# Minibinder mutations against an RNase H type-1 domain-containing protein

The target is an RNase H type-1 domain-containing protein from the Terrabacteria group.

Target sequence: MSRAGKHLVLMVDGASRGNPGPSAIGVVVKDAQGQVVKEINEYIGKGTNNVAEYRALIRALEEAKALGARSIEVRSDSELLVSQLQGNYKVKSPDLGPLYLDVVRLLRDFDRHAVVKIPRGENAAADALANRAIDLAVPGSSHEFSAILEKEDKLYVARVPAFGVKGYGATRSEALEMARDEIIKRIRELRGQGKAVPQEERIRVRIAGDEVQ

Starting binder: MSERNRRLYPQIEVYRIQYHAARREYRANPNGSEELRRRLERAIDVAKAAMDELVAQLDPTPEARRNRRRLTVDV

This is the structural model for those sequences.
């Protein structure tokens, strides 16, 4: 017990609204039995998602040290962060280089450490903490979501895949208005539960004109 | 239109009207009593739930026009 020292598991996540955009960190500190011993979130200003990921880890390592841990396991859903810290990918970015060096220095303070990639779904708590910090710091933020509008005979139906909600109307406007109200209700519920608002990924796929002719 | 859908659409219409009437009253009374606002919220929720249930029973329409839209919400 005293020789092995305290072991902590650090769940870390960085969030940003835009890349760059308003950013925050979320950290969940668990003991060896899986019990949550501390939760941290902090708005960190405008930045990129990768900077937020690194800053979340730095804050987690500082907290683990303050809690007296001698052994730690870092869990992150960031492929880039984990790959860089495992030595599989070089850090050339001027923004990330100094943060990477800070992490390496902090990791050396522990007797043992591991950095592990986890699926995004297994990091929901840290993600929620980060997003709550942004929500509190930037009240009245706009969110944008896709809606698929269909007409079924005499009824317009607006489906919103991000939330699985629907709106109905005699007109397009009515259906979208009801869908909008359902989105707002779901966001308020998620915030009340400390959960993150879903984010839509927008991916552009370039198709050259001659590839479709 | 199927016989089932012809029977269901009038019922959906009743709840759609109830939904929008309650929603209009709710928006017109931002400073209404807590009792009034909770009653209207419940009426909106009940109407929405009824419509969800009825729409789930509709027979599929073979040809639906689809348009993609972007909804912006401020919260």
């Amino acid at each position: 017990m005293s020789r092995a020292g305290k072991h902590l598991v650090l769940m870390v996540d960085g969030a940003s609204r835009g890349n760059p955009g308003p950013s925050a960190i979320g950290v969940v500190v668990k003991d060896a039995q899986g019990q949550v011993v501390k939760e941290i979130n902090e708005y960190i200003g405008k930045g990129t998602n990768n900077v937020a990921e690194y800053r979340a880890l730095i804050r987690a390592l500082e907290e683990a040290k303050a809690l007296g841990a001698r052994s730690i396991e870092v869990r992150s859903d960031s492929e880039l962060l984990v790959s860089q810290l495992q030595g599989n990918y070089k850090v050339k970015s001027p923004d990330l280089g100094p943060l990477y060096l800070d992490v390496v220095r902090l990791l050396r303070d522990f007797d043992r450490h591991a950095v592990v990639k986890i699926p995004r779904g297994e990091n929901a708590a840290a993600d929620a903490l980060a997003n709550r910090a942004i929500d509190l710091a930037v009240p009245g933020s706009s969110h944008e979501f896709s809606a698929i509008l269909e007409k079924e005979d005499k009824l317009y139906v607006a489906r919103v895949p991000a939330f699985g909600v629907k709106g109905y109307g005699a007109t397009r406007s009515e259906a979208l208005e009801m869908a909008r109200d359902e989105i707002i209700k779901r966001i308020r519920e998620l915030r009340g539960q400390g959960k993150a608002v879903p984010q839509e990924e927008r991916i552009r796929v370039r198709i050259a004109g001659d590839e479709v002719q | 239109m199927s016989e089932r859908n012809r029977r269901l659409y009038p019922q959906i219409e009743v709840y759609r009207i109830q939904y929008h009437a309650a929603r209009r009253e709710y928006r017109a009374n931002p400073n209404g009593s807590e009792e009034l606002r909770r009653r209207l919220e419940r009426a909106i929720d009940v109407a929405k739930a009824a419509m969800d249930e009825l729409v789930a029973q509709l027979d599929p329409t073979p040809e639906a026009r689809r348009n993609r839209r972007r909804l912006t919400v401020d919260v």

None of these binders has been made or tested; every structure and binding effect is a prediction.

## 1. H20F

Q: Does H20F give the target a stronger partner than the starting binder, our first template?

A: Yes, a stronger partner is predicted. In the binder's first helix, H20 rests against the target's E174. Phenylalanine keeps that contact and also reaches the target's M178, whose nonpolar side chain probably suits the larger, more hydrophobic ring. This mutant becomes the template.

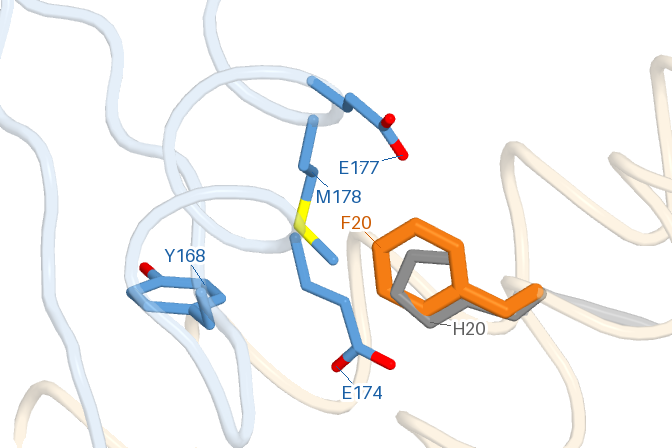
H20F beside target Y168, E174, E177 and M178, with the old side chain gray, the new one orange and target residues blue. In every panel, a dashed line is a polar contact in that particular model; the text goes by what most predictions agree on, which may be fewer bonds.

## 2. V75L

Q: Does V75L retain, exceed or fall short of the template's binding?

A: It is predicted to retain it. At the tip of the binder's strand, V75 touches target I184 and I187 and makes a backbone hydrogen bond with target G140. Leucine keeps I187 and exchanges the others for target H143, apparently an even trade. The template keeps valine.

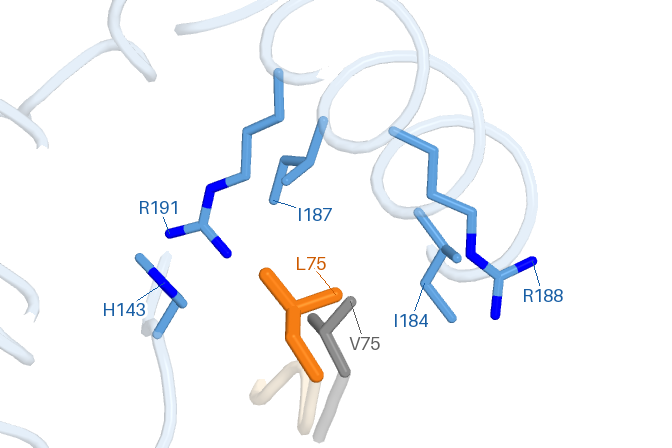
V75L with target H143, I184, I187, R188 and R191.

## 3. Y19I

Q: Does Y19I hurt or help binding?

A: It hurts predicted binding badly. Y19, in the binder's first helix, lies against target M178 and hydrogen-bonds to target D181. Isoleucine still meets M178 but has no hydroxyl for D181, and the binder's M51 loses its own contact with M178. Both the reach and the polar tip of tyrosine seem to matter, and Y19 stays.

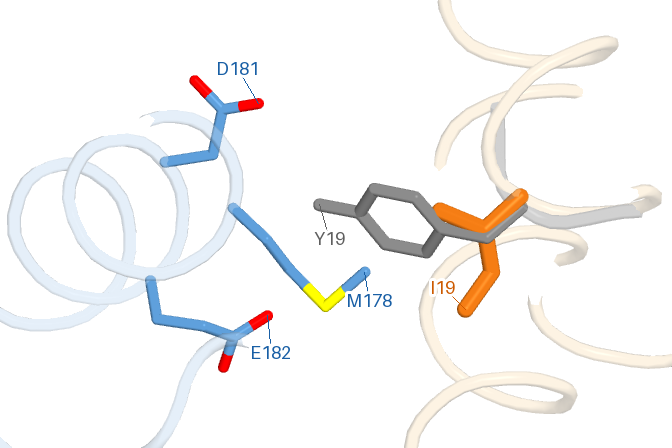
Y19I with target M178, D181 and E182.

## 4. R68G

Q: Does the R68G mutant bind more tightly than the template?

A: Yes, more tightly, as modelled. In the loop before the binder's strand, R68 only grazes target S146, A147 and I148, and glycine makes no lasting contact. The contacts do not explain the gain, though a more flexible loop might help the strand settle. R68G is carried forward.

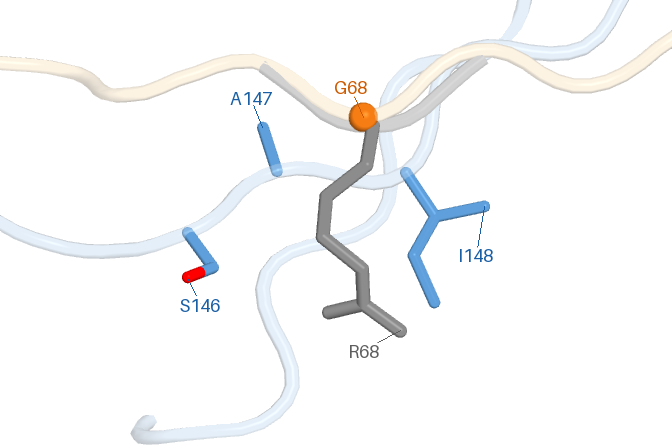
R68G with target S146, A147 and I148.

## 5. I44M, G68R, L71F, D74R

Q: Do I44M, G68R, L71F and D74R together give the target a stronger partner?

A: Yes, the prediction is a stronger one. On the binder's strand, L71 touches target L176; F71 adds target L149 and a backbone hydrogen bond with target A147. R74 keeps the aspartate's hydrogen bond to target S142, while adding a salt bridge to target E144 and a backbone hydrogen bond to target R180.

The restored R68 now lies against target I148 and pairs with target E150, where glycine offers nothing. In the binder's second helix, M44 brushes target D181, whereas I44 has no stable contact. Arginines facing acids and a ring facing leucines are plausible gains, but no single mutation can take the credit. All four enter the template.

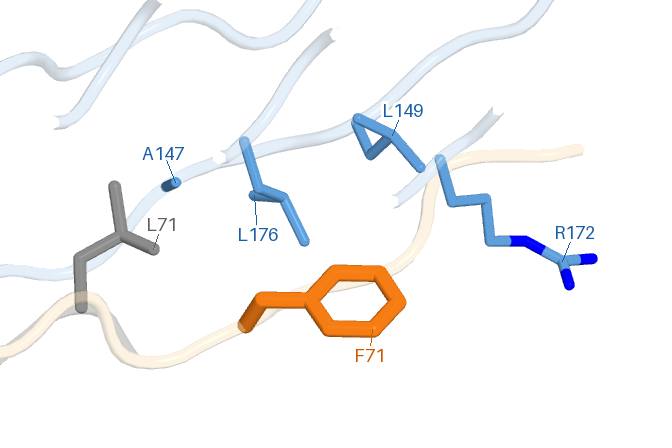
L71F with target A147, L149, R172 and L176, the old binder overlaid on the new pose.

## 6. R27H, D45T, K48R, R68K

Q: Does a mutant with R27H, D45T, K48R and R68K match, exceed or fall short of the template?

A: Its computed binding falls short. In the binder's second helix, T45 gives up the aspartate's salt bridge to target K185, although R48 adds one to target E182 and a hydrogen bond to the backbone of target K166. H27 removes a first-helix positive charge near target R180, and K68 preserves the arginine's contacts. The binder's I12 also leaves target L155. The losses may outweigh the gains, and the template stands.

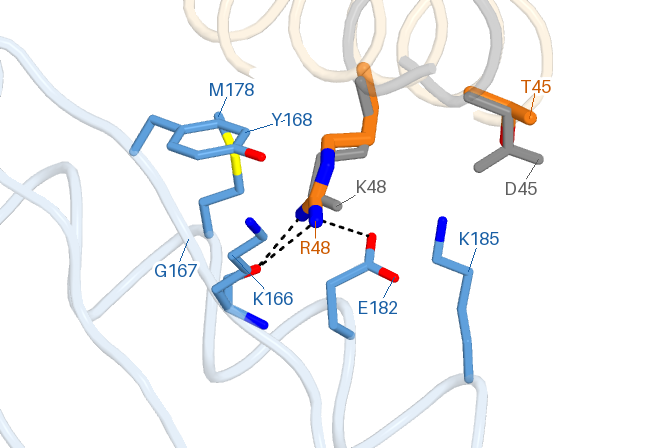
K48R and D45T with target K166, Y168, M178, E182 and K185.

## 7. T61K

Q: Does T61K help or hurt?

A: Neither, by prediction. In a binder loop, T61 skims target E152 and D153, while lysine hydrogen-bonds to the backbone of target K151. The binder's R66 gains a salt bridge to target E150, but its A64 loses target E152. The rearrangement brings no clear benefit, so T61 stays.

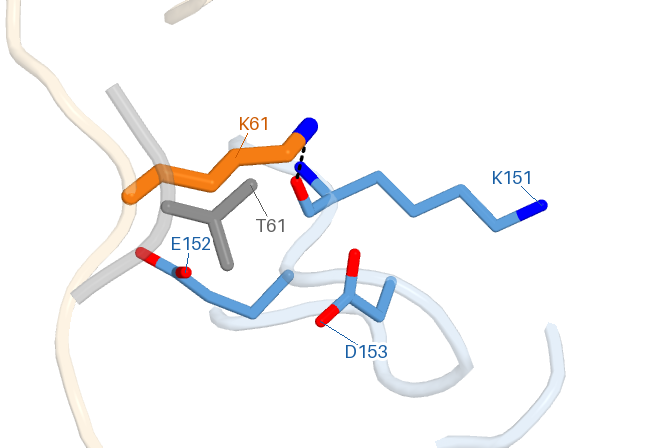
T61K with target K151, E152 and D153.

## 8. R38I, D52L, A64V, F71L

Q: With R38I, D52L, A64V and F71L, does the binder hold the target more tightly?

A: No, it is expected to hold less tightly. In the binder's second helix, L52 touches target Y168 but cannot replace the aspartate's hydrogen bond, and neighbouring K48 loses that tyrosine. V64, in the third helix, loses alanine's contact with target E152. L71 keeps the same partners as phenylalanine, and position 38 has none either way. The losses around Y168 are one possible cause. None of these mutations is kept.

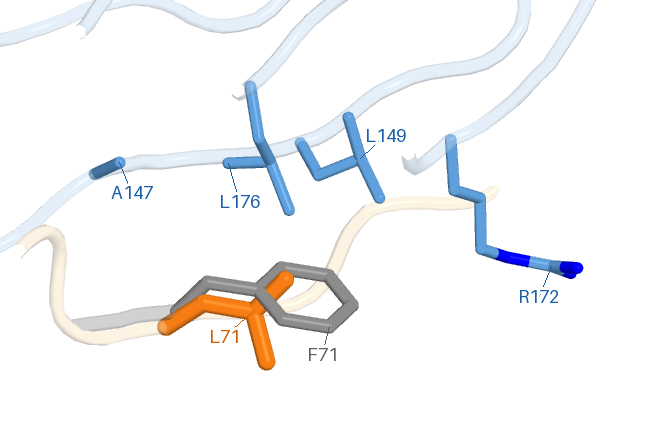
F71L with target A147, L149, R172 and L176.

## 9. R38H, D52R, R70A, R74M

Q: Do R38H, D52R, R70A and R74M make a stronger partner for the target?

A: No, a weaker one is predicted. The binder's R52 rests on target Y168 without the former hydrogen bond. On its strand, A70 loses the bond to target S146, and M74 still touches target E144 but forfeits the salt bridge and the bond to target S142. Position 38 remains out of contact. The lost polar interactions probably add up, and the template is unchanged.

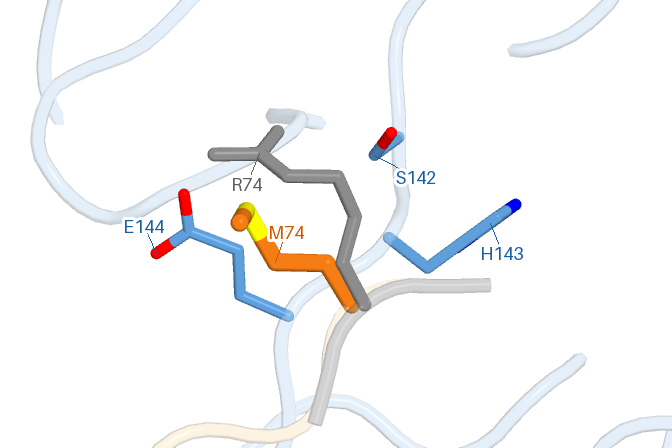
R74M with target S142, H143 and E144.

## 10. E34L

Q: Does E34L retain, exceed or fall short of the template's binding?

A: It retains it in the model. Neither glutamate nor leucine engages the target from this position in the binder's second helix, which likely explains why removing a charge matters so little. E34 stays.

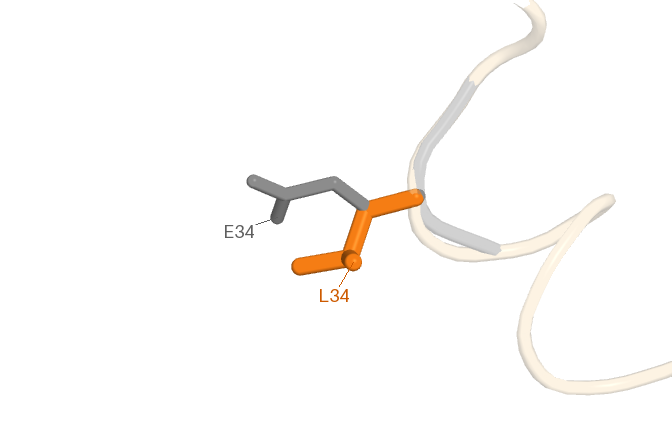
E34L with the old binder overlaid on the new pose and no target residue near enough to draw.

## 11. F20Y, D52G, R68Y, R70P

Q: Do F20Y, D52G, R68Y and R70P hurt or help binding?

A: They hurt, and the predicted loss is large. The binder's Y20 keeps the ring contacts and adds hydrogen bonds to the target's backbone at Y168 and E174. However, G52 loses its hydrogen bond to target Y168, Y68 loses the salt bridge to target E150, and P70 loses target S146. Glycine can also destabilize a helix and proline can disrupt a strand, so the binder's shape may suffer too. The template stands.

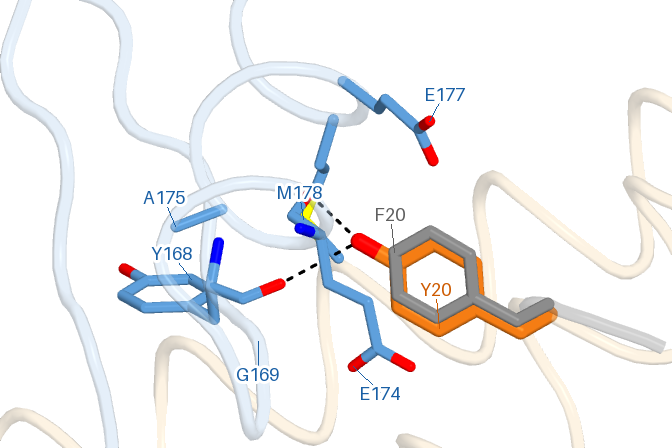
F20Y with target Y168, G169, E174, A175, E177 and M178.

## 12. M1Q

Q: Does the M1Q mutant bind more tightly than the template?

A: No, about as tightly, by prediction. At the binder's amino terminus, methionine lies against target D153 and K154, while glutamine only brushes D153. These contacts appear to contribute little. M1 stays.

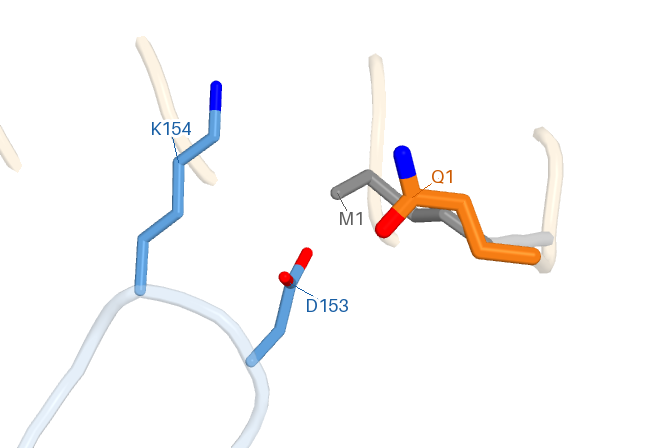
M1Q with target D153 and K154.

## 13. E41D

Q: Does E41D give the target a stronger partner?

A: No, the modelled partner is equivalent. In the binder's second helix, E41 has no persistent contact, whereas aspartate forms a salt bridge with target K185. That lysine already pairs with the binder's D45, so a second acid may add little. E41 stays.

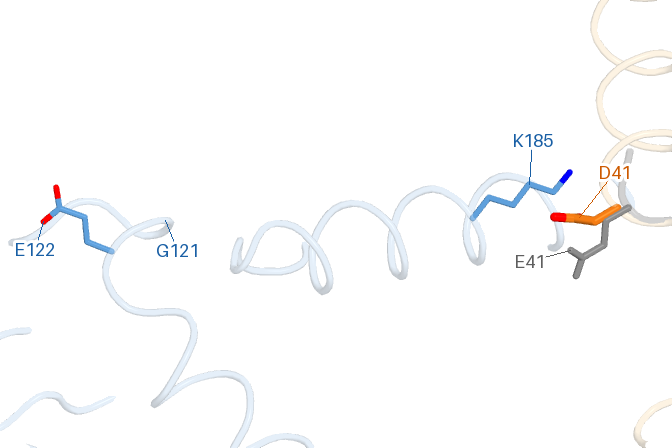
E41D with target G121, E122 and K185.

## 14. F20K, R38S, T61Y, V73R

Q: Does a mutant with F20K, R38S, T61Y and V73R match, exceed or fall short of the template?

A: Its predicted binding falls far short. The binder's K20 loses target M178 and scarcely reaches target E174. On its strand, V73 pairs with the backbone of target F145 and sits against target R180 and I183; arginine loses all three. Positions 38 and 61 have little or nothing to lose. The binder shifts, and its R68 no longer lies against target I148 and E150. Placing charges at two nonpolar positions is a likely cause, though neither mutation is tested alone. Nothing is carried forward.

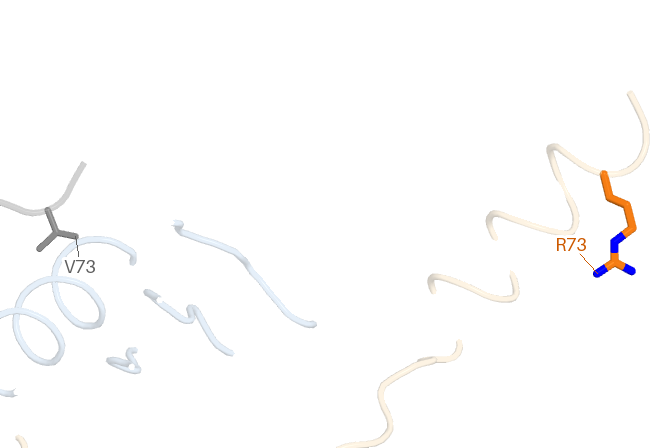
V73R with the old binder overlaid on the new pose and no target residue near enough to draw.

## 15. K48H

Q: Does K48H hurt or help binding?

A: Neither, as computed. From the binder's second helix, histidine keeps lysine's contacts with target Y168, M178 and E182 and adds a hydrogen bond to the backbone of target K166. The binder's D45 now lies near target E182, and repulsion between these acids may offset the new bond. K48 stays.

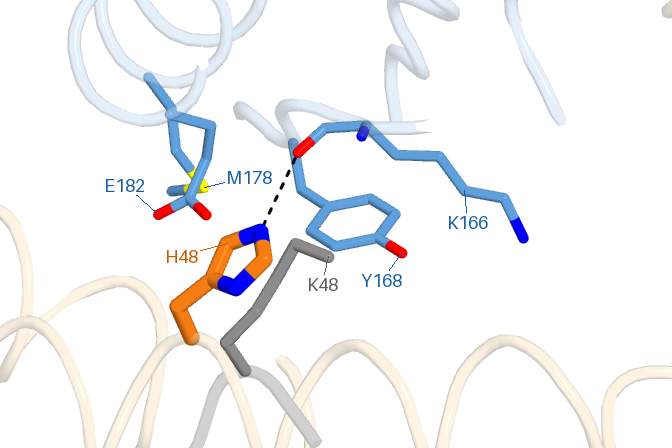
K48H with target K166, Y168, M178 and E182.

## What the target wants

The best design is mutant 5, predicted to bind far better than the start. It carries H20F, I44M, L71F and D74R, with position 68 back at arginine.

Final binder: MSERNRRLYPQIEVYRIQYFAARREYRANPNGSEELRRRLERAMDVAKAAMDELVAQLDPTPEARRNRRRFTVRV

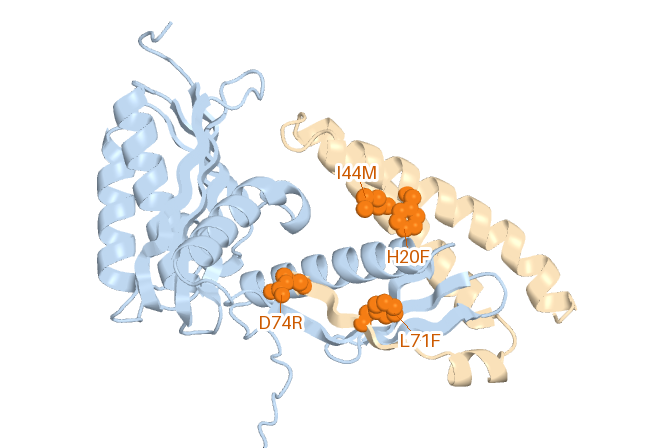
The final complex, with the target pale blue, the binder pale orange and side chains that differ from the start as orange spheres.

On the binder's helices, the predictions favor aromatic rings around target M178: phenylalanine at 20, and tyrosine at 19 with its hydroxyl reaching target D181. The best design surrounds these with polar pairs, joining R16 to target E174, R23 to target E177 and D181, D45 to target K185, and D52 to target Y168.

Along the binder's strand, they favor backbone pairing with the target's strand from H143 to L149, with nonpolar side chains at 71, 73 and 75. Arginines at binder positions 68 and 74 meet target E150 and E144, although their support comes from combined mutations.

The predictions argue most directly against isoleucine at 19. Combined mutants also suggest avoiding positive charges at 20 and 73, proline in the strand, and loss of the aspartate at 52. An extra polar contact at 41, 48 or 61 brings no clear predicted gain by itself.